# Side-chain choices for a nanobody against an antibiotic biosynthesis monooxygenase

The surface covered by this nanobody combined a helical face, a loop and part of a strand, with nonpolar side chains lying among glutamates. It belonged to an antibiotic biosynthesis monooxygenase from Pseudomonadota. All structures and outcomes were computed rather than measured, with each effect judged by comparing predicted interfaces.

Target sequence: MTTMVTLEFPMKDGMQSGFLELLGGALADTRAFDGCIKVETFSETDGSSVLLVEHWKSRKHQEAYFQWRIETGLVALIEPYMAGAPITKYYEIRAE

Starting nanobody: EVQLVESGGGLVQAGGSLRLSCVASGIDLEDGILAWYRQPPGNERDWVATIGKVKAVYADSVKGRFTVSRDNAKNTLYLQMNSLEPEDTATYYCWDWYESIWGQGTLVTVSS

Predicted complex (target, then binder):
């Protein structure tokens, strides 16, 4: 079942632009990962967060992607930009 | 309901060791992505370490001194902290990446 996932990245002061540049380099691999349908990036206008909205073939596909990113060093790469841990939420897509 | 409960914090002399525990309920840690964060007094929460299915990754400031492990039978995440320094003084939090939930924290104080 296609799953929508949000990742919210709380930003340290002044770090949003650098983080967006980092994402620009990283998201090609995300979009190429097995089961990734779509990734959209949103920046909060006061600079305080970045939101990814992702569509995956299933939650299991996104979980496998997460495991790969964690084990290949994503957290160490993003940590200098972060005010706290990223927030992940999983959504069912509805027909309404 | 998912809950994470940390324990094992306390006062320790510089150079000493502590082991922190994080007991999970409502989730199975075997396939999870779990992390330790710490919040020094008056500061933001800093990443310490993350453990995925097969390996852990550490912040540079703790590499070689801290080890993350998990005991799937007890559904418990551990942080072994060796060669502690005053800069390690913080409240330590367990974090679950899939549920985006924190534990309550456990205080570690390292005296000089």
């Amino acid at each position: 079942m296609t799953t929508m996932v949000t990742l919210e990245f709380p930003m340290k002061d002044g770090m949003q632009s650098g983080f967006l540049e980092l994402l620009g380099g990283a998201l090609a691999d995300t979009r190429a990962f097995d089961g990734c349908i779509k990734v959209e990036t949103f920046s909060e206008t006061d600079g305080s967060s970045v939101l990814l909205v992702e569509h995956w073939k299933s939650r299991k596909h996104q979980e496998a992607y997460f495991q790969w990113r964690i084990e290949t060093g994503l957290v160490a790469l993003i940590e200098p930009y972060m005010a706290g841990a990223p927030i992940t939420k999983y959504y069912e897509i509805r027909a309404e | 309901e998912v809950q994470l409960v940390e324990s094992g914090g306390g006062l320790v002399q510089a150079g000493g060791s502590l082991r922190l525990s994080c007991v999970a309920s409502g989730i199975d840690l075997e396939d999870g992505i779990l992390a330790w964060y710490r919040q020094p007094p008056g500061n933001e929460r800093d990443w310490v370490a993350t453990i995925g299915k097969v390996k852990a990754v550490y912040a540079d400031s703790v590499k070689g001194r801290f080890t993350v492990s998990r005991d799937n039978a007890k559904n418990t995440l551990y942080l072994q902290m060796n060669s502690l320094e005053p800069e390690d003084t913080a409240t330590y939090y367990c974090w679950d990446w899939y549920e985006s939930i924190w534990g309550q924290g456990t205080l570690v104080t390292v005296s000089s």

Numbering ran sequentially along each chain, without an antibody scheme. The nanobody's CDR1 and CDR2 met the target's helical stretch from F66 to E71, while CDR3 reached from the target's E63 across to T88. Framework residues covered the target's V75, A76, E79 and A85. Every mutation was made in the nanobody, and each trial was compared with the incumbent, the best design up to that point.

## Trial 1: G32L/K53Q/V54Y

With G32L/K53Q/V54Y, spanning CDR1 and CDR2, the modelled interface deteriorated. L32 found no steady partner. Q53 kept a backbone hydrogen bond to the target's Q67 and added one to E71, while Y54 met the target's E71 much as valine had. These contacts did not explain the decline, and no single mutation could be blamed.

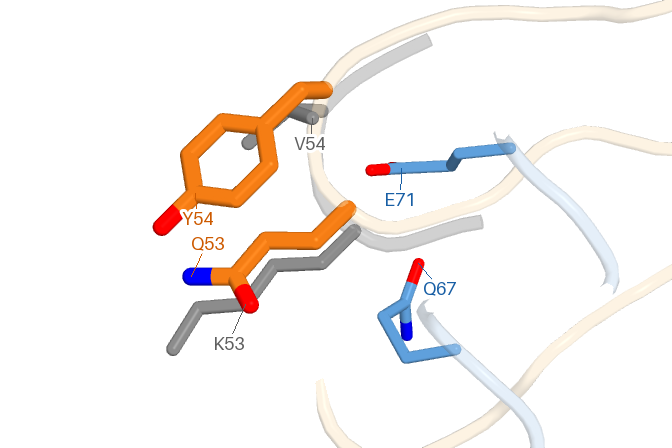
K53Q and V54Y beside the target's Q67 and E71, with old side chains in gray, new ones in orange and target residues in blue. Here and below, any dashes link polar atoms that lie close in one sampled model; the discussion ignores those that don't recur across predictions.

## Trial 2: Y98D

Y98D, in CDR3, made the modelled interface worse. The tyrosine had packed against the target's E63 and F66 and hydrogen-bonded to Q67 and the E63 backbone. Aspartate gave up all of this and put a negative charge near E63, so lost packing and repulsion probably both contributed. The starting design remained the incumbent.

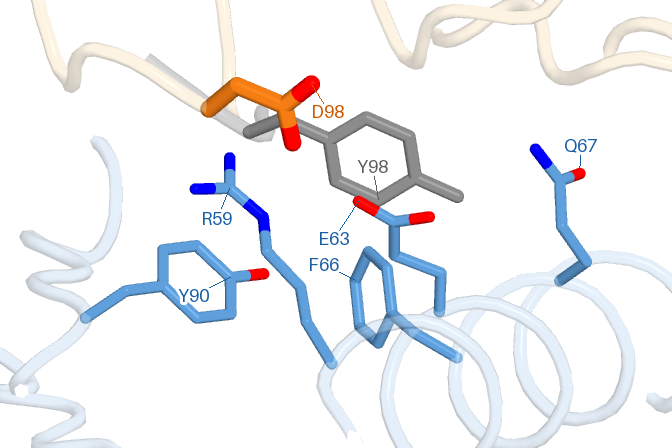
Y98D with the target's R59, E63, F66, Q67 and Y90.

## Trial 3: G52A

The modelled interface improved with G52A in CDR2. Glycine had only grazed the target's Q67 and I70, whereas alanine packed against I70 and E71. The added methyl group probably filled a small gap beside the helix. This design became the incumbent.

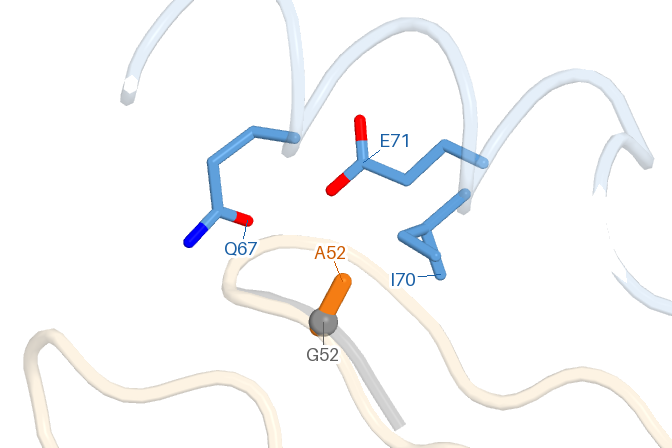
G52A with the target's Q67, I70 and E71.

## Trial 4: E99T

E99T, in CDR3, left the modelled interface essentially unchanged. The glutamate had only brushed the target's R59, and threonine made no steady contact. Their opposite charges apparently counted for little with so slight an encounter, and E99 stayed.

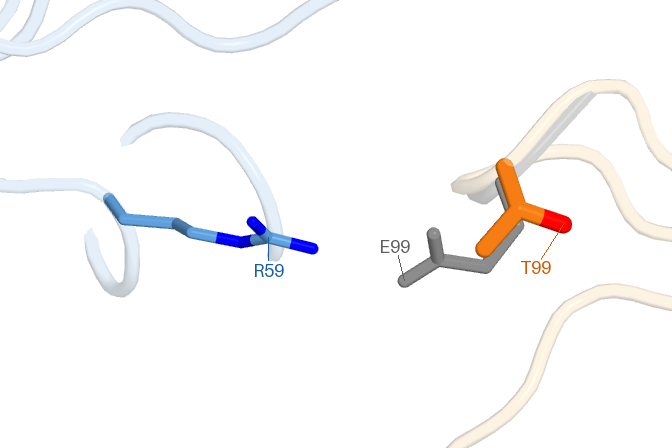
E99T with the target's R59.

## Trial 5: A52R

After A52R, the modelled interface deteriorated sharply. Alanine had sat against the target's I70 and E71, but with arginine the nanobody could not be placed reliably. A space suited to a methyl group probably could not hold a long, charged side chain, even with a glutamate nearby. A52 was kept.

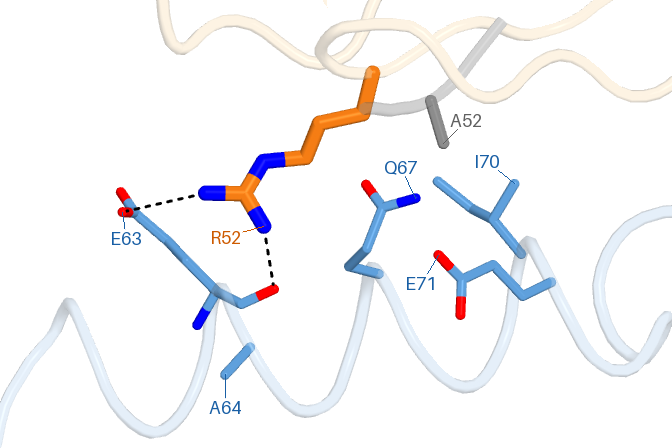
A52R with the target's E63, A64, Q67, I70 and E71.

## Trial 6: G32D/V57I/Y98E

G32D/V57I/Y98E, one mutation in each CDR, made the modelled interface much worse. No dependable pose emerged. G32 and V57 had been marginal contacts of the target's Q67 and I70, respectively, while Y98 had packed on E63 and F66. Another acid at position 98 was a plausible cause, given trial 2, but its effect could not be separated from the others.

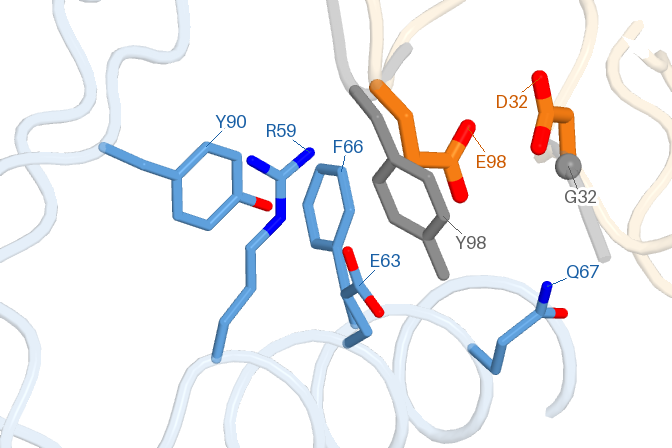
Y98E and G32D with the target's R59, E63, F66, Q67 and Y90.

## Trial 7: W97M

W97M, in CDR3, improved the modelled interface. Tryptophan had lain on a nonpolar patch formed by the target's F66, I70, V75 and P86, and methionine retained only F66 and I70. The contacts alone did not explain the gain, although a slimmer, flexible side chain may have fitted more comfortably. M97 joined A52 in the incumbent.

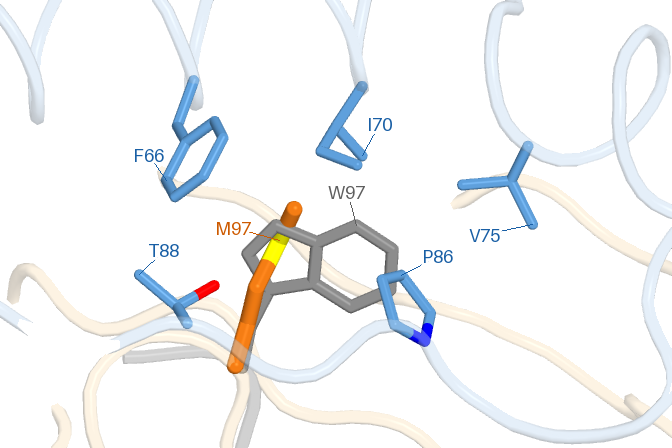
W97M with the target's F66, I70, V75, P86 and T88.

## Trial 8: S100F

The modelled interface deteriorated severely with S100F in CDR3. Serine had packed against the target's I87 and hydrogen-bonded to the backbone of T88. With phenylalanine the nanobody adopted a different pose, and the ring lay on the target's M82, A83, G84 and A85. It probably lacked room beside the strand.

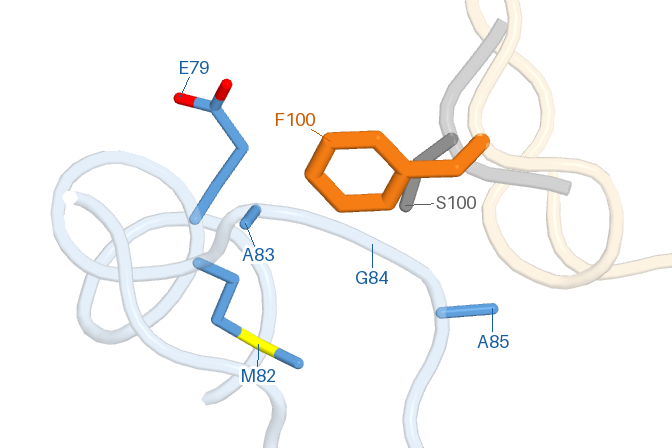
S100F with the target's E79, M82, A83, G84 and A85, the old binder laid onto the new pose.

## Trial 9: S100D

S100D also caused a large deterioration in the modelled interface. The prediction settled on no reliable pose, so aspartate's contacts were unknown. Its small size suggested that bulk was not the only concern here: a carboxylate cannot donate a hydrogen bond as serine's hydroxyl can, and is costly to bury beside the target's I87.

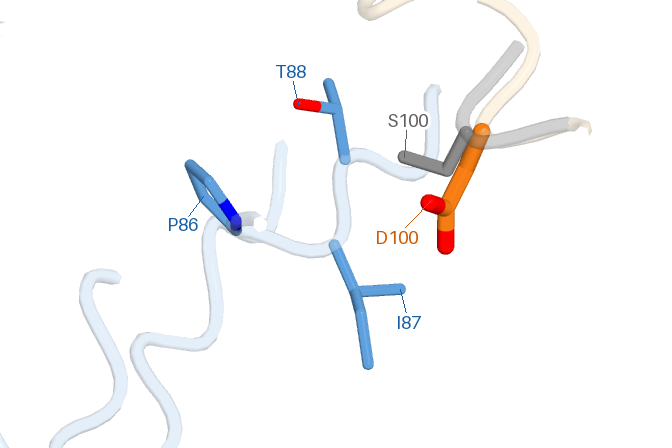
S100D with the target's P86, I87 and T88, the variant laid onto the earlier design's pose.

## Trial 10: S100Y

With S100Y, the modelled interface was again far worse. The nanobody's placement became uncertain. Tyrosine offered a hydroxyl, but at the end of a large ring, probably too far out to reproduce serine's bond to the target's T88 backbone. The incumbent kept S100.

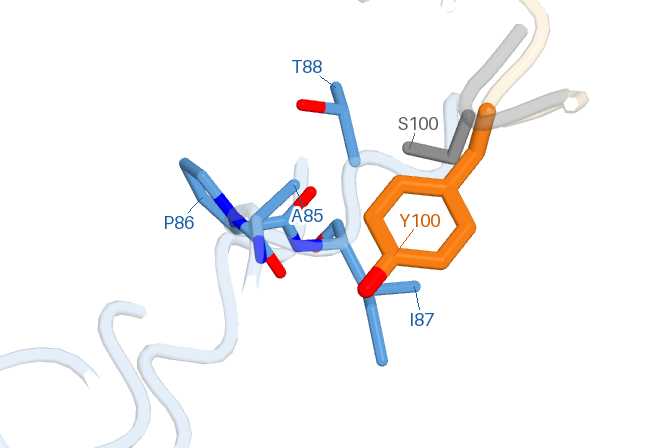
S100Y with the target's A85, P86, I87 and T88, the variant laid onto the earlier design's pose.

## Trial 11: V54K/A56S/M97Y

V54K/A56S/M97Y, in CDR2 and CDR3, improved the modelled interface. Y97 kept methionine's packing on the target's F66 and I70 and extended it to V75 and P86. K54 preserved valine's packing and backbone hydrogen bond with the target's E71, while position 56 still had no steady contact. Wider coverage by a ring smaller than tryptophan's may have helped, as may a positive charge near E71, but neither was tested alone. All three mutations entered the incumbent.

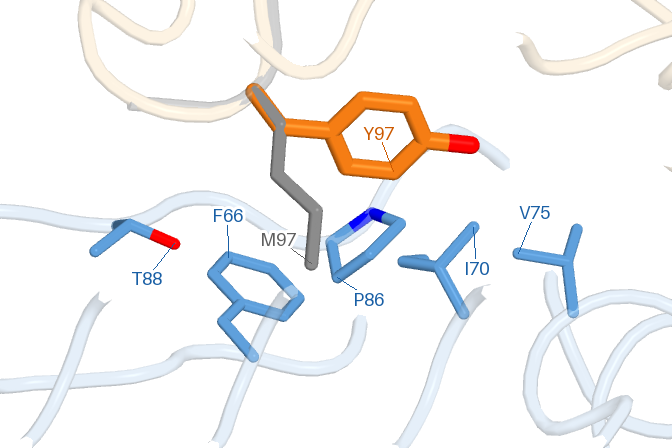
M97Y with the target's F66, I70, V75, P86 and T88.

## Trial 12: Y97N

A steep deterioration of the modelled interface followed Y97N. Asparagine still touched the target's F66 and gained a hydrogen bond to T88, but lost I70, V75 and P86. The neighbouring Y98 also lost its packing on the target's F66. One new polar bond apparently could not compensate for uncovering the nonpolar patch, and Y97 stayed.

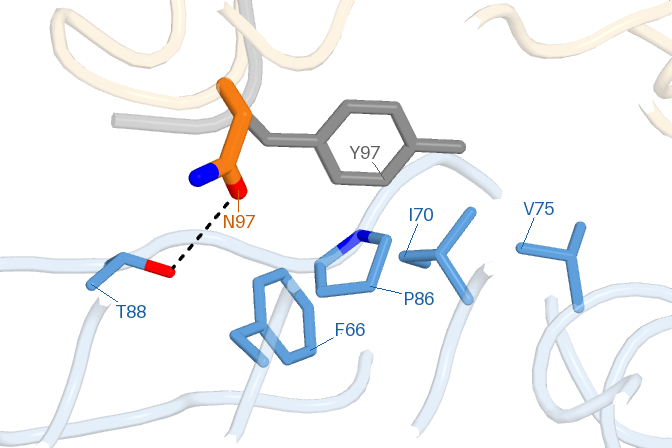
Y97N with the target's F66, I70, V75, P86 and T88.

## Trial 13: W95L

W95L, in CDR3, made little difference to the modelled interface. Tryptophan had packed on the target's A85 and I87, whereas leucine only skimmed A85. Meanwhile the nanobody's Y97 lost the target's P86 and gained a backbone hydrogen bond to T88. The large ring at position 95 seemed dispensable, though the incumbent retained it.

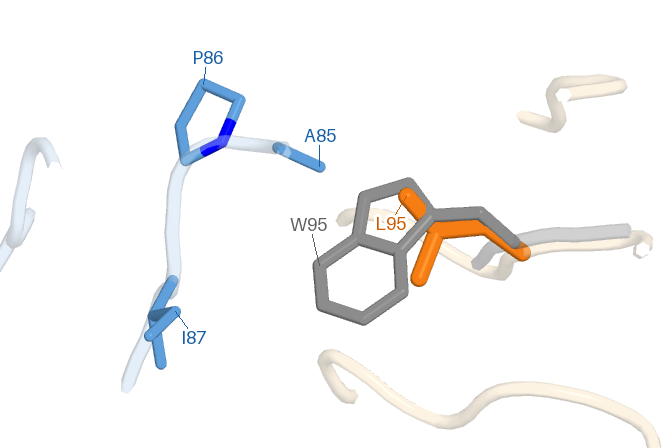
W95L with the target's A85, P86 and I87.

## Trial 14: I33K

The modelled interface deteriorated markedly with I33K in CDR1. Isoleucine had packed against the target's F66, Q67 and I70, but lysine held no steady contact, and the nanobody's Y97 lost I70 as well. A charged side chain was probably a poor match for this largely nonpolar part of the helix. I33 was kept.

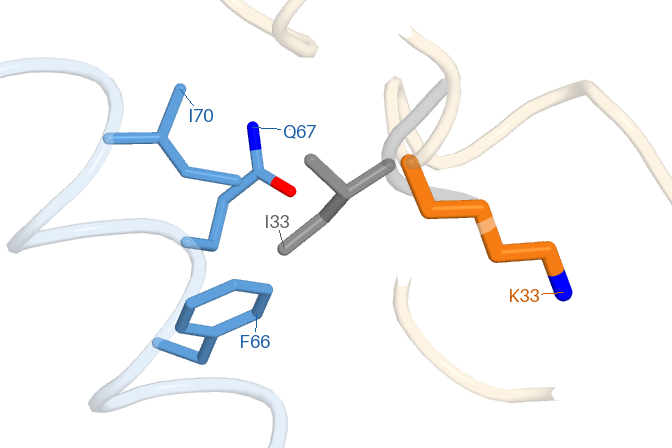
I33K with the target's F66, Q67 and I70.

## Trial 15: G32T

G32T left the modelled interface about where it was. Glycine's faint contact with the target's Q67 disappeared, along with backbone hydrogen bonds from the nanobody's D31 and K53 to that residue. A52 lost the target's I70, while framework E44 gained packing on the target's A83. These shifts had no clear net effect, and G32 remained.

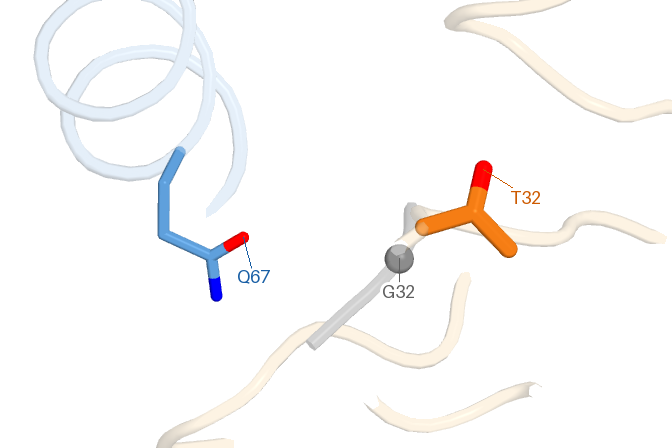
G32T with the target's Q67.

## Trial 16: Y98R

Under Y98R, the modelled interface deteriorated. Tyrosine's packing on the target's E63 and F66 and its hydrogen bond to Q67 gave way to glancing contacts with R59, E63, T88 and Y90. Since both aspartate and arginine had fared worse, the ring's fit probably mattered more than complementing the charge of E63. Y98 stayed.

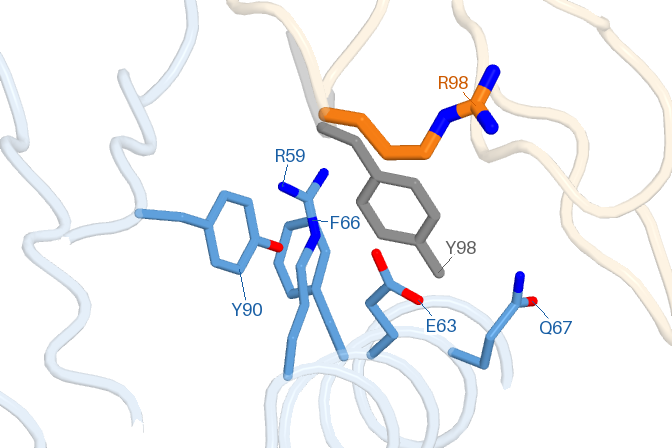
Y98R with the target's R59, E63, F66, Q67 and Y90.

## Trial 17: I33M/Y98R/S100D

Combining I33M/Y98R/S100D made the modelled interface far worse. M33 kept isoleucine's contacts and added the target's E63. R98 packed only on E63, and D100 touched the target's I87 without serine's bond to T88. The nanobody's Y97 also lost the target's F66 and P86. Y98R and S100D had each been unfavorable alone, so the result said little about methionine at position 33.

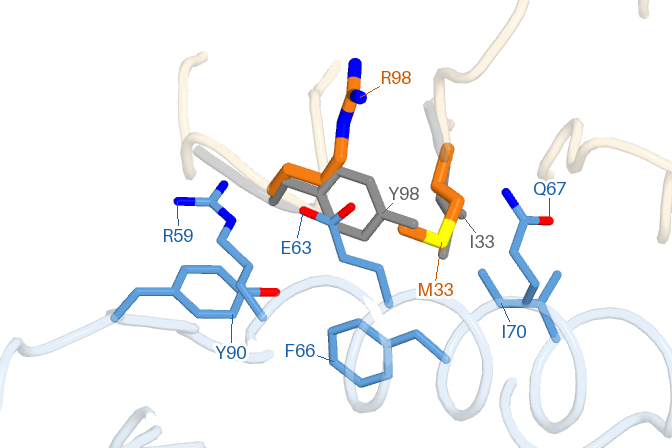
Y98R and I33M with the target's R59, E63, F66, Q67, I70 and Y90.

## Trial 18: K55R

The modelled interface held steady with K55R in CDR2. Lysine and arginine both packed against the target's E71, and either long, positive side chain seemed to serve. The incumbent kept K55.

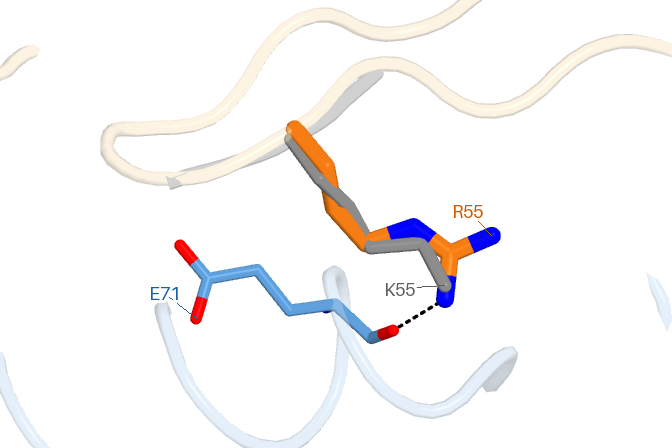
K55R with the target's E71.

## The final design and what the target favored

The best design came from trial 11 and differed from the start by G52A/V54K/A56S/W97Y. Its modelled interface was far better than the starting one and was predicted with confidence.

Final nanobody: EVQLVESGGGLVQAGGSLRLSCVASGIDLEDGILAWYRQPPGNERDWVATIAKKKSVYADSVKGRFTVSRDNAKNTLYLQMNSLEPEDTATYYCWDYYESIWGQGTLVTVSS

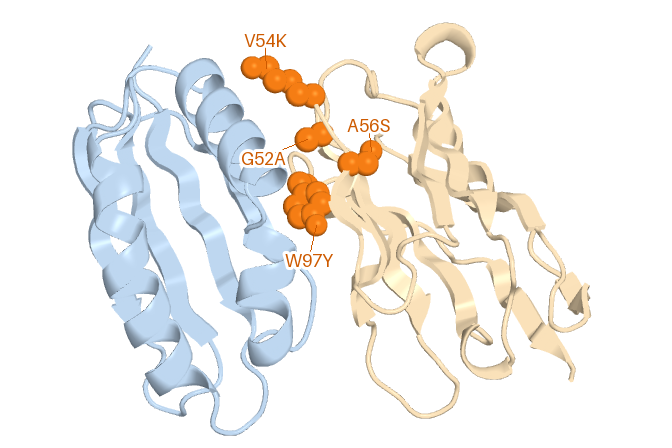
The whole final complex, with the target in pale blue, the binder in pale orange and the side chains that differ from the start as orange spheres.

The predictions favored nonpolar cover over the target's F66 and I70. On the nanobody, that meant isoleucine at position 33 and a side chain with substantial nonpolar surface at 97, where methionine surpassed tryptophan and tyrosine featured in the best design. Tyrosine at 98 added packing and a hydrogen bond to the target's Q67.

Two other nanobody positions favored small residues: alanine at 52, against the target's I70 and E71, and serine at 100, bonded to the target's T88 backbone. Positions 32, 55, 95 and 99 each tolerated a substitution without gain. Framework contacts, including W47 on the target's V75, A76 and E79, were present in both the starting and final designs but were never tested directly.

The changes to avoid, according to the predictions, were lysine at 33, arginine at 52, a short polar residue at 97, a charge of either sign at 98, and an aromatic ring or acid at 100. Despite the target's glutamates, close fit and nonpolar packing appeared to matter more than added charge.